The surface of this target offers a nanobody one landmark above all: a helix glutamate placed so that all three of the binder's variable loops can reach it. Around it lie leucines from the same helix, a neighboring strand with a mix of polar and nonpolar residues, and several lysines.

The target is excinuclease ABC subunit C from Candidatus Giovannonibacteria, possibly just one domain of it. In bacteria, this protein takes part in cutting damaged DNA out of the chromosome. Its sequence is:
Target: MYFVYVLQSQKDGIIHIGSTGNVEKRLLAHNAGKVSYTKHKKPWQLIYREEVRDKHRAFSLERFYKTPQGQSILKKKIESKSQA

The binder is a nanobody, a single antibody domain, and it begins as:
Starting design: QVQLQESGGGLVQAGGSLRLSCVASGRTSSTRQHVWFRQAPGKERKFVAAIGKSVTDEAESVKGRFTISRDNAKNTVHLQMNSLKPEDTAVYYCHSVNLRNFRNYWGKGTQVTVSS

Computed backbone of the complex, before any changes:
Amino acid sequence: MYFVYVLQSQKDGIIHIGSTGNVEKRLLAHNAGKVSYTKHKKPWQLIYREEVRDKHRAFSLERFYKTPQGQSILKKKIESKSQA
Amino acid sequence: QVQLQESGGGLVQAGGSLRLSCVASGRTSSTRQHVWFRQAPGKERKFVAAIGKSVTDEAESVKGRFTISRDNAKNTVHLQMNSLKPEDTAVYYCHSVNLRNFRNYWGKGTQVTVSS
Repeated sequence: MYFVYVLQSQKDGIIHIGSTGNVEKRLLAHNAGKVSYTKHKKPWQLIYREEVRDKHRAFSLERFYKTPQGQSILKKKIESKSQA
Repeated sequence: QVQLQESGGGLVQAGGSLRLSCVASGRTSSTRQHVWFRQAPGKERKFVAAIGKSVTDEAESVKGRFTISRDNAKNTVHLQMNSLKPEDTAVYYCHSVNLRNFRNYWGKGTQVTVSS
């Protein structure tokens, strides 16, 4: 079981989109400064996650969400979740 | 609704110990991740230690000196801080994330001051 997740930097508000088999461990890695790409923008807040069947589908969805069309769809999903 | 309250801070001499507590009011869940951060004046907020349902971790700068633990019956997360150094001086913040609904909560912080 895999996930696509979105983090928001509490330092400057920029988002990071990733995929993982374990969201809890991955969020800890980002906040512990163990991920070179994100360490300078910690702490990170988890603002969205979406379960996907497997690793390949999670990677494909992550790539899609990084496109302009995908980001528009993702933004709507994040906004509808926060209203719940 | 979850509210967080930190306690246990104070002034201590180098080499001493403090035990911080973070009490969560409201519904507790095994899907929660609790994180301690600290922030020295003029510095970035930095990771200290975390505890979730399946994992614990400590920053390298505190490894072997600080231990995070959780008491679910009391809705409390603890940070045991031993062998304190002046560089540990900071405001310590408790943070909680519910991994099912993505709600995030911060405490107001507790001051830890380590004198040499």

Both chains are numbered sequentially as shown, not by an antibody scheme. Structures and binding effects here are computed from models, and no experiment has yet tested them.

The landmark is target Glu24. In the starting model, binder Gln33 in CDR1 hydrogen-bonds to its backbone, Lys53 in CDR2 reaches it through a backbone hydrogen bond, and Val55 (CDR2) and Leu99 (CDR3) rest against it. Elsewhere in CDR2, Asp57 pairs with target Lys34. In CDR3, Phe102 lies over the strand residues Leu46, Tyr48 and Arg49 and touches Lys81, while Asn104 meets Gln45 and Leu46. The nanobody framework contributes too: Phe37, Arg45 and Phe47 cover target Asn31, Ala32 and Pro43, and Glu44 forms a salt bridge with Lys11.

The first mutant carries two CDR2 mutations, Ala50Ser and Asp57Tyr. Ala50 sits against target Leu28, and Asp57 holds the salt bridge with Lys34. The mutant ranks worse than the starting design, which remains the running best. The model no longer settles on a reliable bound arrangement, so there are no new contacts to read. Losing the negative charge opposite Lys34 may contribute, but the pair doesn't separate the two mutations.

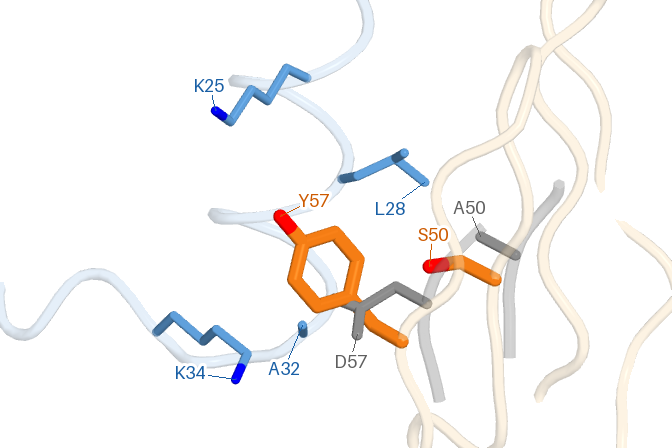
Ala50Ser and Asp57Tyr near target Lys25, Leu28, Ala32 and Lys34, with the old side chains gray, the new ones orange and the target blue. These views use one predicted model apiece and draw its polar contacts as dashes; some don't hold up in repeat predictions, and the text doesn't count them.

The next mutant tests CDR3 with Leu99Tyr. Leu99 touches Glu24 with its side chain and makes a backbone hydrogen bond to target Arg49. Tyrosine comes out behind in the prediction, and the running best is unchanged. Again the modeled complex is too uncertain to assign contacts to the new residue. The larger, partly polar ring probably suits this spot less well than a compact, nonpolar leucine.

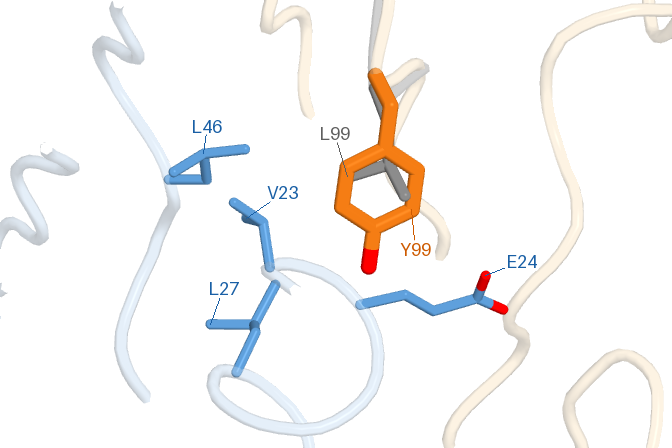
Leu99Tyr beside target Val23, Glu24, Leu27 and Leu46.

In CDR1, the mutation is Gln33Asn. Gln33 hydrogen-bonds to the backbone of Glu24 and lies along Leu27 and Leu28. Asparagine keeps the amide but is shorter, and the mutant is predicted to bind more weakly than the running best, so glutamine stays. No dependable pose emerges for Asn33. A likely reason is reach: the shorter side chain may not serve both the hydrogen bond and the leucines.

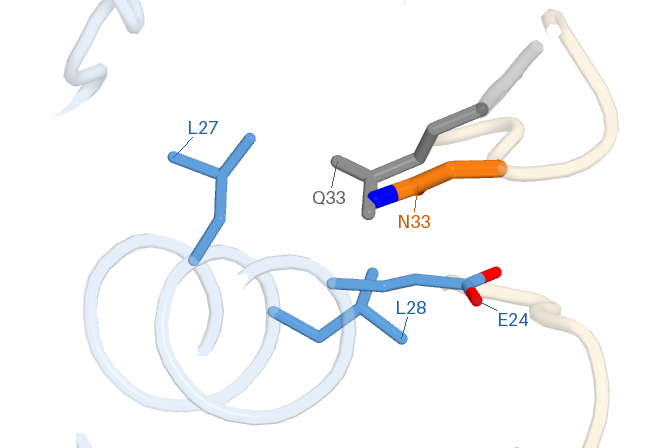
Gln33Asn beside target Glu24, Leu27 and Leu28.

Another double mutant combines Ser54Asp in CDR2 with Val97Thr in CDR3. Ser54 makes only slight contact with target Asn22 and Glu24, and Val97 has no steady partner on the target. Together, the mutations are predicted to boost binding, and this mutant becomes the running best. Thr97 now touches Leu27. Asp54, however, places a negative charge close to the negative Glu24, which looks unfavorable on its face. The contact at Leu27 may help, but neither mutation can be given the credit alone.

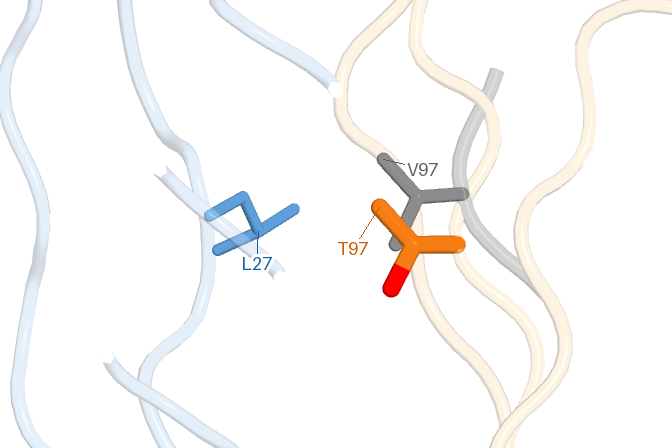
Val97Thr beside target Leu27.

With Asp54 and Thr97 in place, position 99 is tried again, this time as Leu99Asp. The leucine still rests against Glu24. This mutant ranks far lower than the running best and is dropped. The model gives no trustworthy placement for Asp99. Swapping a nonpolar side chain for an acid next to Glu24 probably costs contact and adds repulsion.

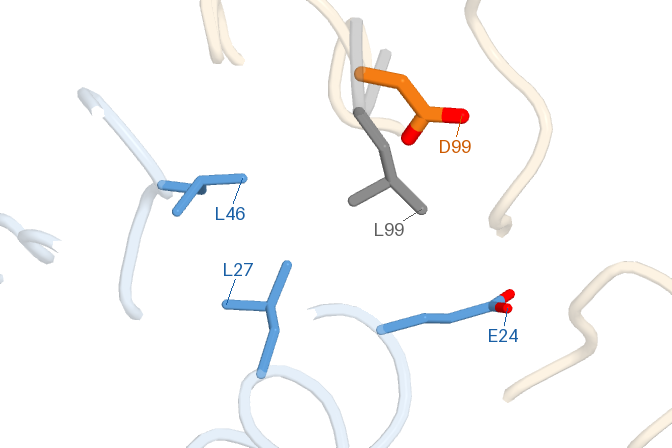
Leu99Asp laid onto the earlier design's pose, with target Glu24, Leu27 and Leu46.

The following mutant changes two CDR2 acids: Asp54Thr and Asp57Glu. Asp54 is the residue crowding Glu24 with like charge, while Asp57 touches Leu28 and keeps its salt bridge with Lys34. The prediction is essentially level with the running best, which is kept. Thr54 gains a hydrogen bond to Glu24, and Glu57 preserves both the Leu28 contact and the salt bridge. Elsewhere, Phe102 loses its contact with Lys81. Retaining an acid opposite Lys34 likely explains why the longer side chain is tolerated, though the paired mutations could also be offsetting each other.

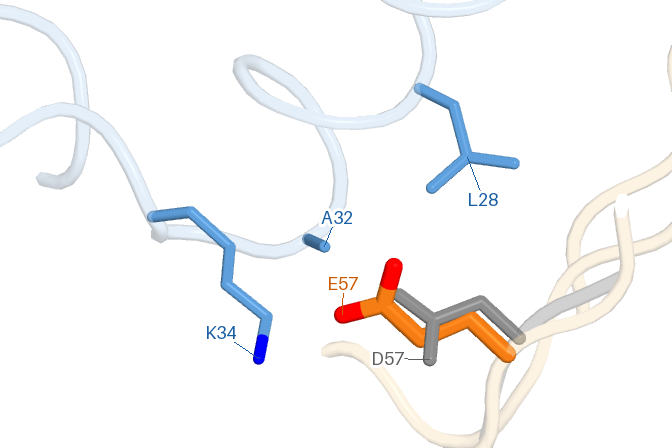
Asp57Glu beside target Leu28, Ala32 and Lys34.

Phe102Ala then removes a large aromatic ring from CDR3. Phe102 spreads over the target strand from Leu46 through Arg49 and also touches Lys81. Despite the size of that footprint, the alanine mutant ranks better and becomes the running best. Ala102 keeps only Leu46 and Ile47, but the surroundings shift: Phe47 reaches Leu28, Thr97 adds Leu46, and Trp106 forms a hydrogen bond with Gln45. The smaller side chain probably lets the neighboring residues sit closer to the target.

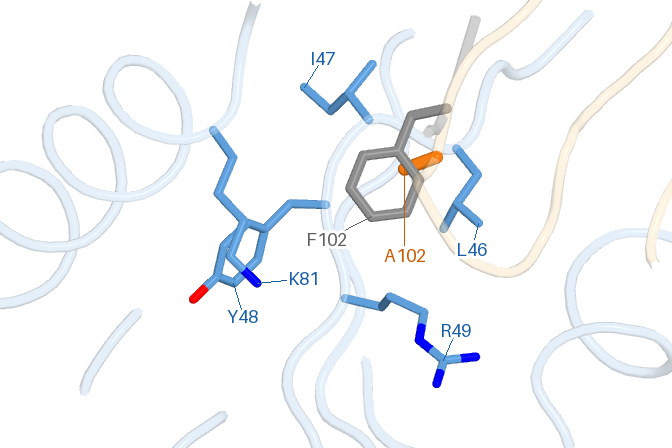
Phe102Ala beside target Leu46, Ile47, Tyr48, Arg49 and Lys81.

Val55Ile is a conservative change in CDR2. Val55 contacts Glu24, Lys25 and Leu28. The mutant comes out even with the running best, so valine remains. Ile55 touches the same three residues, which fits the result: both side chains are nonpolar and similar in shape, and the extra bulk appears to be neither a help nor a burden.

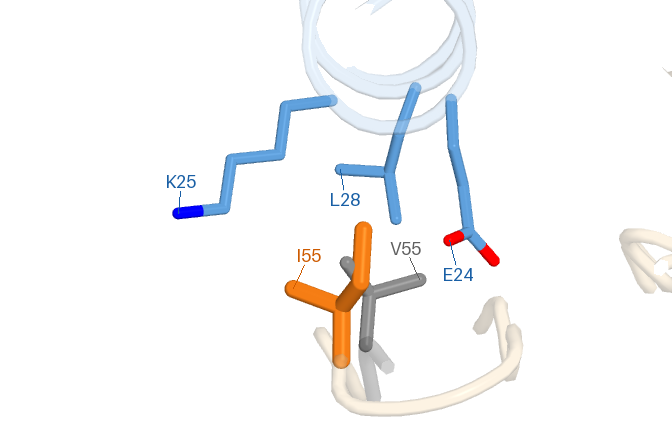
Val55Ile beside target Glu24, Lys25 and Leu28.

At position 97, the next mutation is Thr97Tyr. Thr97 sits in CDR3 against Leu27 and Leu46. Tyrosine is predicted to bind much more weakly, and threonine is retained. The modeled interface loses its confidence, leaving no contacts to compare. The likely problem is size, with a large ring replacing a small side chain between two target leucines.

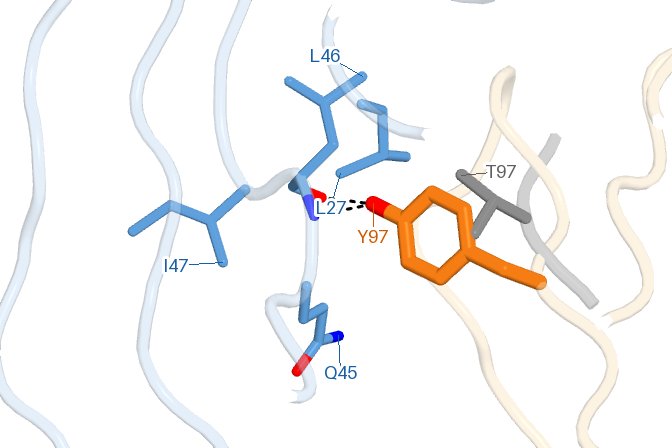
Thr97Tyr beside target Leu27, Gln45, Leu46 and Ile47.

Two adjacent CDR2 positions change together in Asp54Ser and Val55Glu. Asp54 now makes a backbone hydrogen bond to Glu24 while its charge still lies near that acid; Val55 covers Glu24, Lys25 and Leu28. The mutant ranks lower, and the running best carries on. Ser54 has no steady contact, and Glu55 retains only Lys25. Replacing a nonpolar side chain with a charged one probably weakens the contact with Leu28, but the loss at position 54 may matter as well.

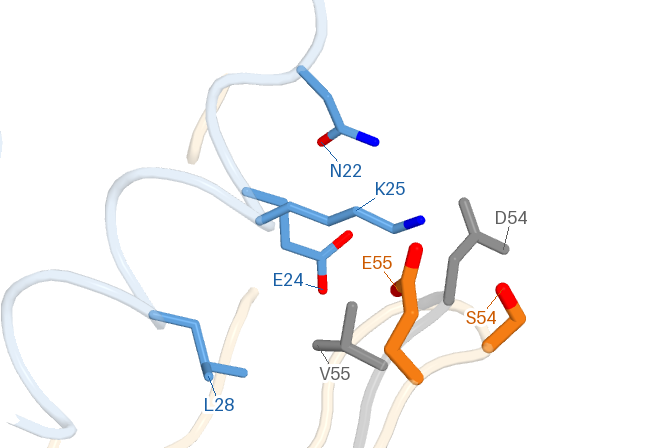
Asp54Ser and Val55Glu beside target Asn22, Glu24, Lys25 and Leu28.

The mutation Ala102Gly trims CDR3 further. Ala102 has only its small methyl group to place against Leu46 and Ile47. Its removal is predicted to diminish binding severely, and alanine stays. Gly102 gains a backbone hydrogen bond to Gln45 but loses both nonpolar contacts. Framework contacts fall away too: Arg45 leaves Pro43, and Phe47 leaves Leu28 and Asn31. Glycine's lack of a side chain, and the looser loop it allows, probably account for much of the loss.

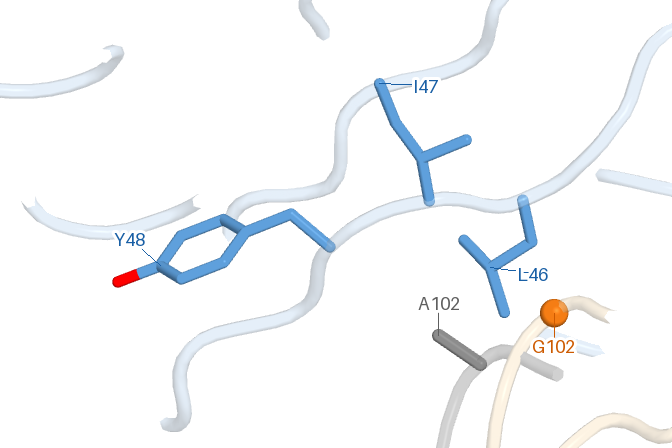
Ala102Gly beside target Leu46, Ile47 and Tyr48.

Lys53Pro returns to CDR2. Lys53 offers Glu24 a backbone hydrogen bond, and its positive side chain might seem well matched to that acid. Yet the proline mutant comes out ahead in the prediction and becomes the running best. Pro53 gives up the hydrogen bond and rests against Glu24 instead. Arg103 gains a hydrogen bond to the backbone of Ala84, while Ala50 loses Leu28. Proline's rigidity may favor a useful loop shape, but the contacts alone don't settle the reason.

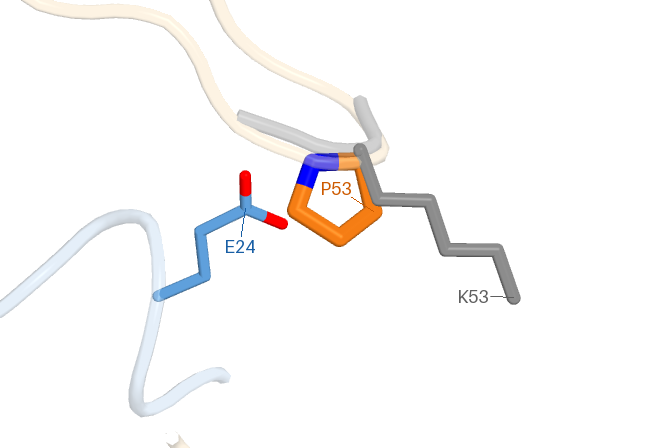
Lys53Pro beside target Glu24.

The next mutant joins Asp54Thr in CDR2 with Asn104His in CDR3. Asp54 has its backbone hydrogen bond to Glu24 and the nearby like charge; Asn104 touches Gln45 and hydrogen-bonds to the backbone of Leu46. The pair ranks higher than the running best and replaces it. Thr54 keeps the backbone hydrogen bond and adds another to Glu24. His104 stays against Gln45 but gives up the bond to Leu46. Around them, Arg45 and Trp106 reach Gln10, and His95 reaches Gln45. Removing the repulsion at Glu24 is a plausible benefit, although histidine's share remains unknown.

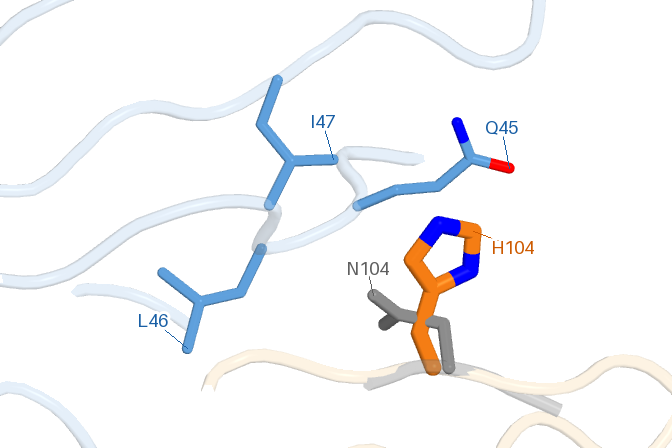
Asn104His beside target Gln45, Leu46 and Ile47.

Val55Thr and Leu99Ile come together in another mutant. Val55 makes a backbone hydrogen bond to Glu24 and contacts that residue, Lys25 and Leu28. Leu99 touches Glu24 and bonds to Arg49 through its backbone. The mutant is predicted to bind more weakly, so both original residues stay. Thr55 hydrogen-bonds to Glu24 but touches only Lys25, while Ile99 adds Val23 and keeps its earlier contacts. The lost Leu28 contact at the more polar Thr55 may contribute, but the effect of Ile99 isn't isolated.

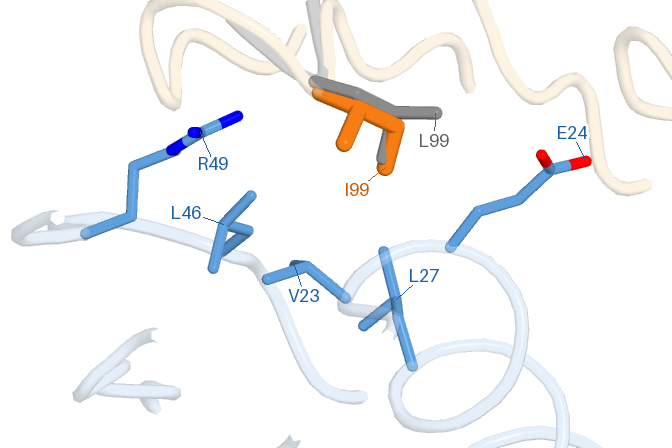
Leu99Ile beside target Val23, Glu24, Leu27, Leu46 and Arg49.

Thr54Lys and Thr97Asp introduce opposite charges in two loops. Thr54 has two kinds of hydrogen bond to Glu24, one from its backbone, and Thr97 touches Leu27 and Leu46. This mutant also ranks worse, leaving the running best in place. Lys54 retains only the backbone bond. Asp97 keeps both leucines and gains a hydrogen bond to the backbone of Leu46. Gln33 and His104 pick up contacts, whereas Glu44, Arg45 and Arg103 each lose one. With gains and losses mixed, the contacts don't identify which mutation is responsible.

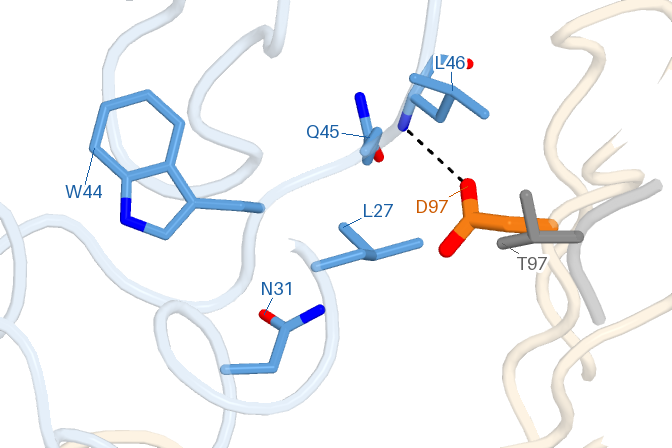
Thr97Asp beside target Leu27, Asn31, Trp44, Gln45 and Leu46.

Pro53Phe and Arg100Trp place two large aromatic residues in the binder. Pro53 rests against Glu24 from CDR2, and Arg100 in CDR3 has only a glancing contact with target Arg49. The mutant falls far behind the running best, and neither mutation is kept. No confident arrangement is available for either ring. The added bulk may be hard to accommodate, but the pair can't show where the trouble lies.

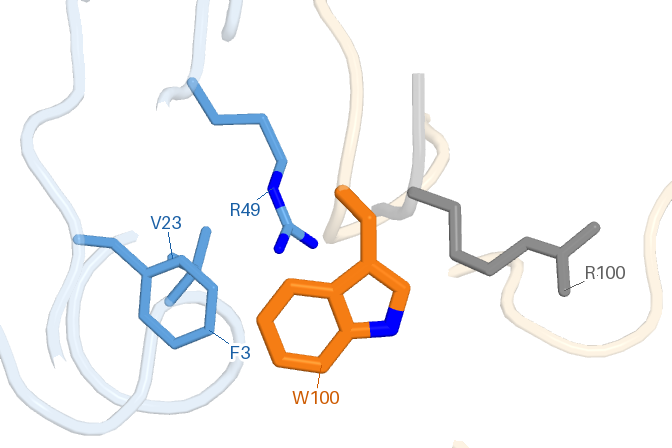
Arg100Trp laid onto the earlier design's pose, with target Phe3, Val23 and Arg49.

A further double mutant has Pro53Ala in CDR2 and Thr97Phe in CDR3. Proline contacts Glu24; threonine sits against Leu27 and Leu46. The prediction is again far worse, and the running best stands. Neither new residue has a dependable modeled position. A large ring at position 97 is a likely contributor, in keeping with the tyrosine mutant, but the cost of Pro53Ala remains unseparated.

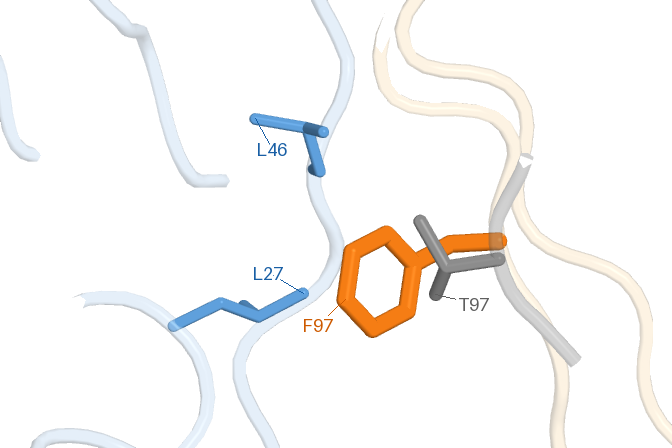
Thr97Phe laid onto the earlier design's pose, with target Leu27 and Leu46.

Thr97Ile tests a smaller nonpolar replacement by itself. Thr97 still bridges Leu27 and Leu46. The mutant is predicted to bind far more weakly, and threonine remains. Ile97 touches Leu27 but not Leu46, while Glu44, Arg45 and His95 lose contacts with Lys11, Gln10 and Gln45. Isoleucine is bulkier than threonine and lacks its hydroxyl, so even this modest change in size and polarity probably disturbs the fit.

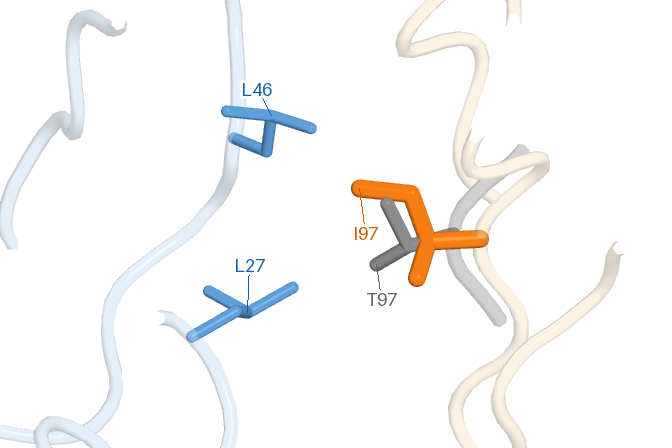
Thr97Ile beside target Leu27 and Leu46.

Arg103Asn shortens a CDR3 side chain and removes its positive charge. Arg103 hydrogen-bonds to the backbone of Lys81. The mutant ranks about level with the running best, which is kept. Asn103 makes no steady contact, so the modeled hydrogen bond seems to add little. Losing a positive charge near Lys81 could offset its absence.

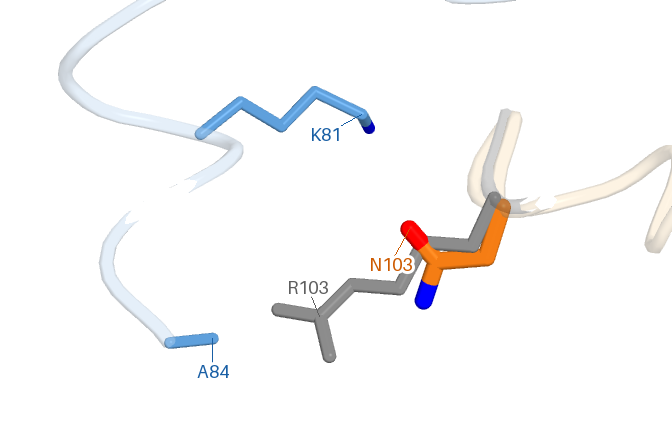
Arg103Asn beside target Lys81 and Ala84.

The overall best is therefore the mutant that brought in Thr54 and His104, on top of Pro53, Thr97 and Ala102. It ranks far better than the starting design, and its modeled interface is confident.
Final design: QVQLQESGGGLVQAGGSLRLSCVASGRTSSTRQHVWFRQAPGKERKFVAAIGPTVTDEAESVKGRFTISRDNAKNTVHLQMNSLKPEDTAVYYCHSTNLRNARHYWGKGTQVTVSS

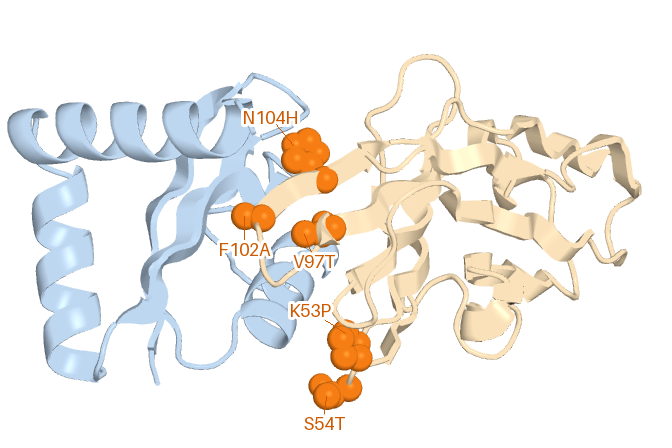
The whole final complex, with the target pale blue, the binder pale orange and the side chains that differ from the start shown as orange spheres.

What the predictions favor is a close fit around Glu24 and the neighboring leucines, with charge used sparingly. Binder position 33 favors glutamine, long enough to reach the Glu24 backbone. Position 54 suits a small side chain that can hydrogen-bond to Glu24; threonine does this without aspartate's like charge, though its benefit was never isolated. At 53, proline outranks lysine, while alanine and phenylalanine appear only in unsuccessful pairs.

Position 55 favors a nonpolar side chain, either valine or isoleucine, to cover Leu28. Threonine and glutamate there belong to weaker pairs, so their individual costs are uncertain. Position 57 seems to want an acid for Lys34, with aspartate or glutamate serving.

In CDR3, position 99 favors leucine: tyrosine and aspartate each rank worse, and isoleucine is untested alone. Position 97 favors threonine, and tyrosine and isoleucine are both strongly disfavored. Position 102 needs a small side chain but not an absent one: alanine outranks both phenylalanine and glycine. Histidine at 104 is acceptable in the best design, but its own effect is unknown, and arginine at 103 appears dispensable.

The framework residues Phe37, Glu44, Arg45 and Phe47 support the modeled interface around Pro43, Asn31 and Lys11, although none was mutated. The clearest things to avoid are bulk at position 97, an acid at position 99 and glycine at position 102. A larger footprint or an extra hydrogen bond is not, by itself, a reliable sign of a better predicted binder.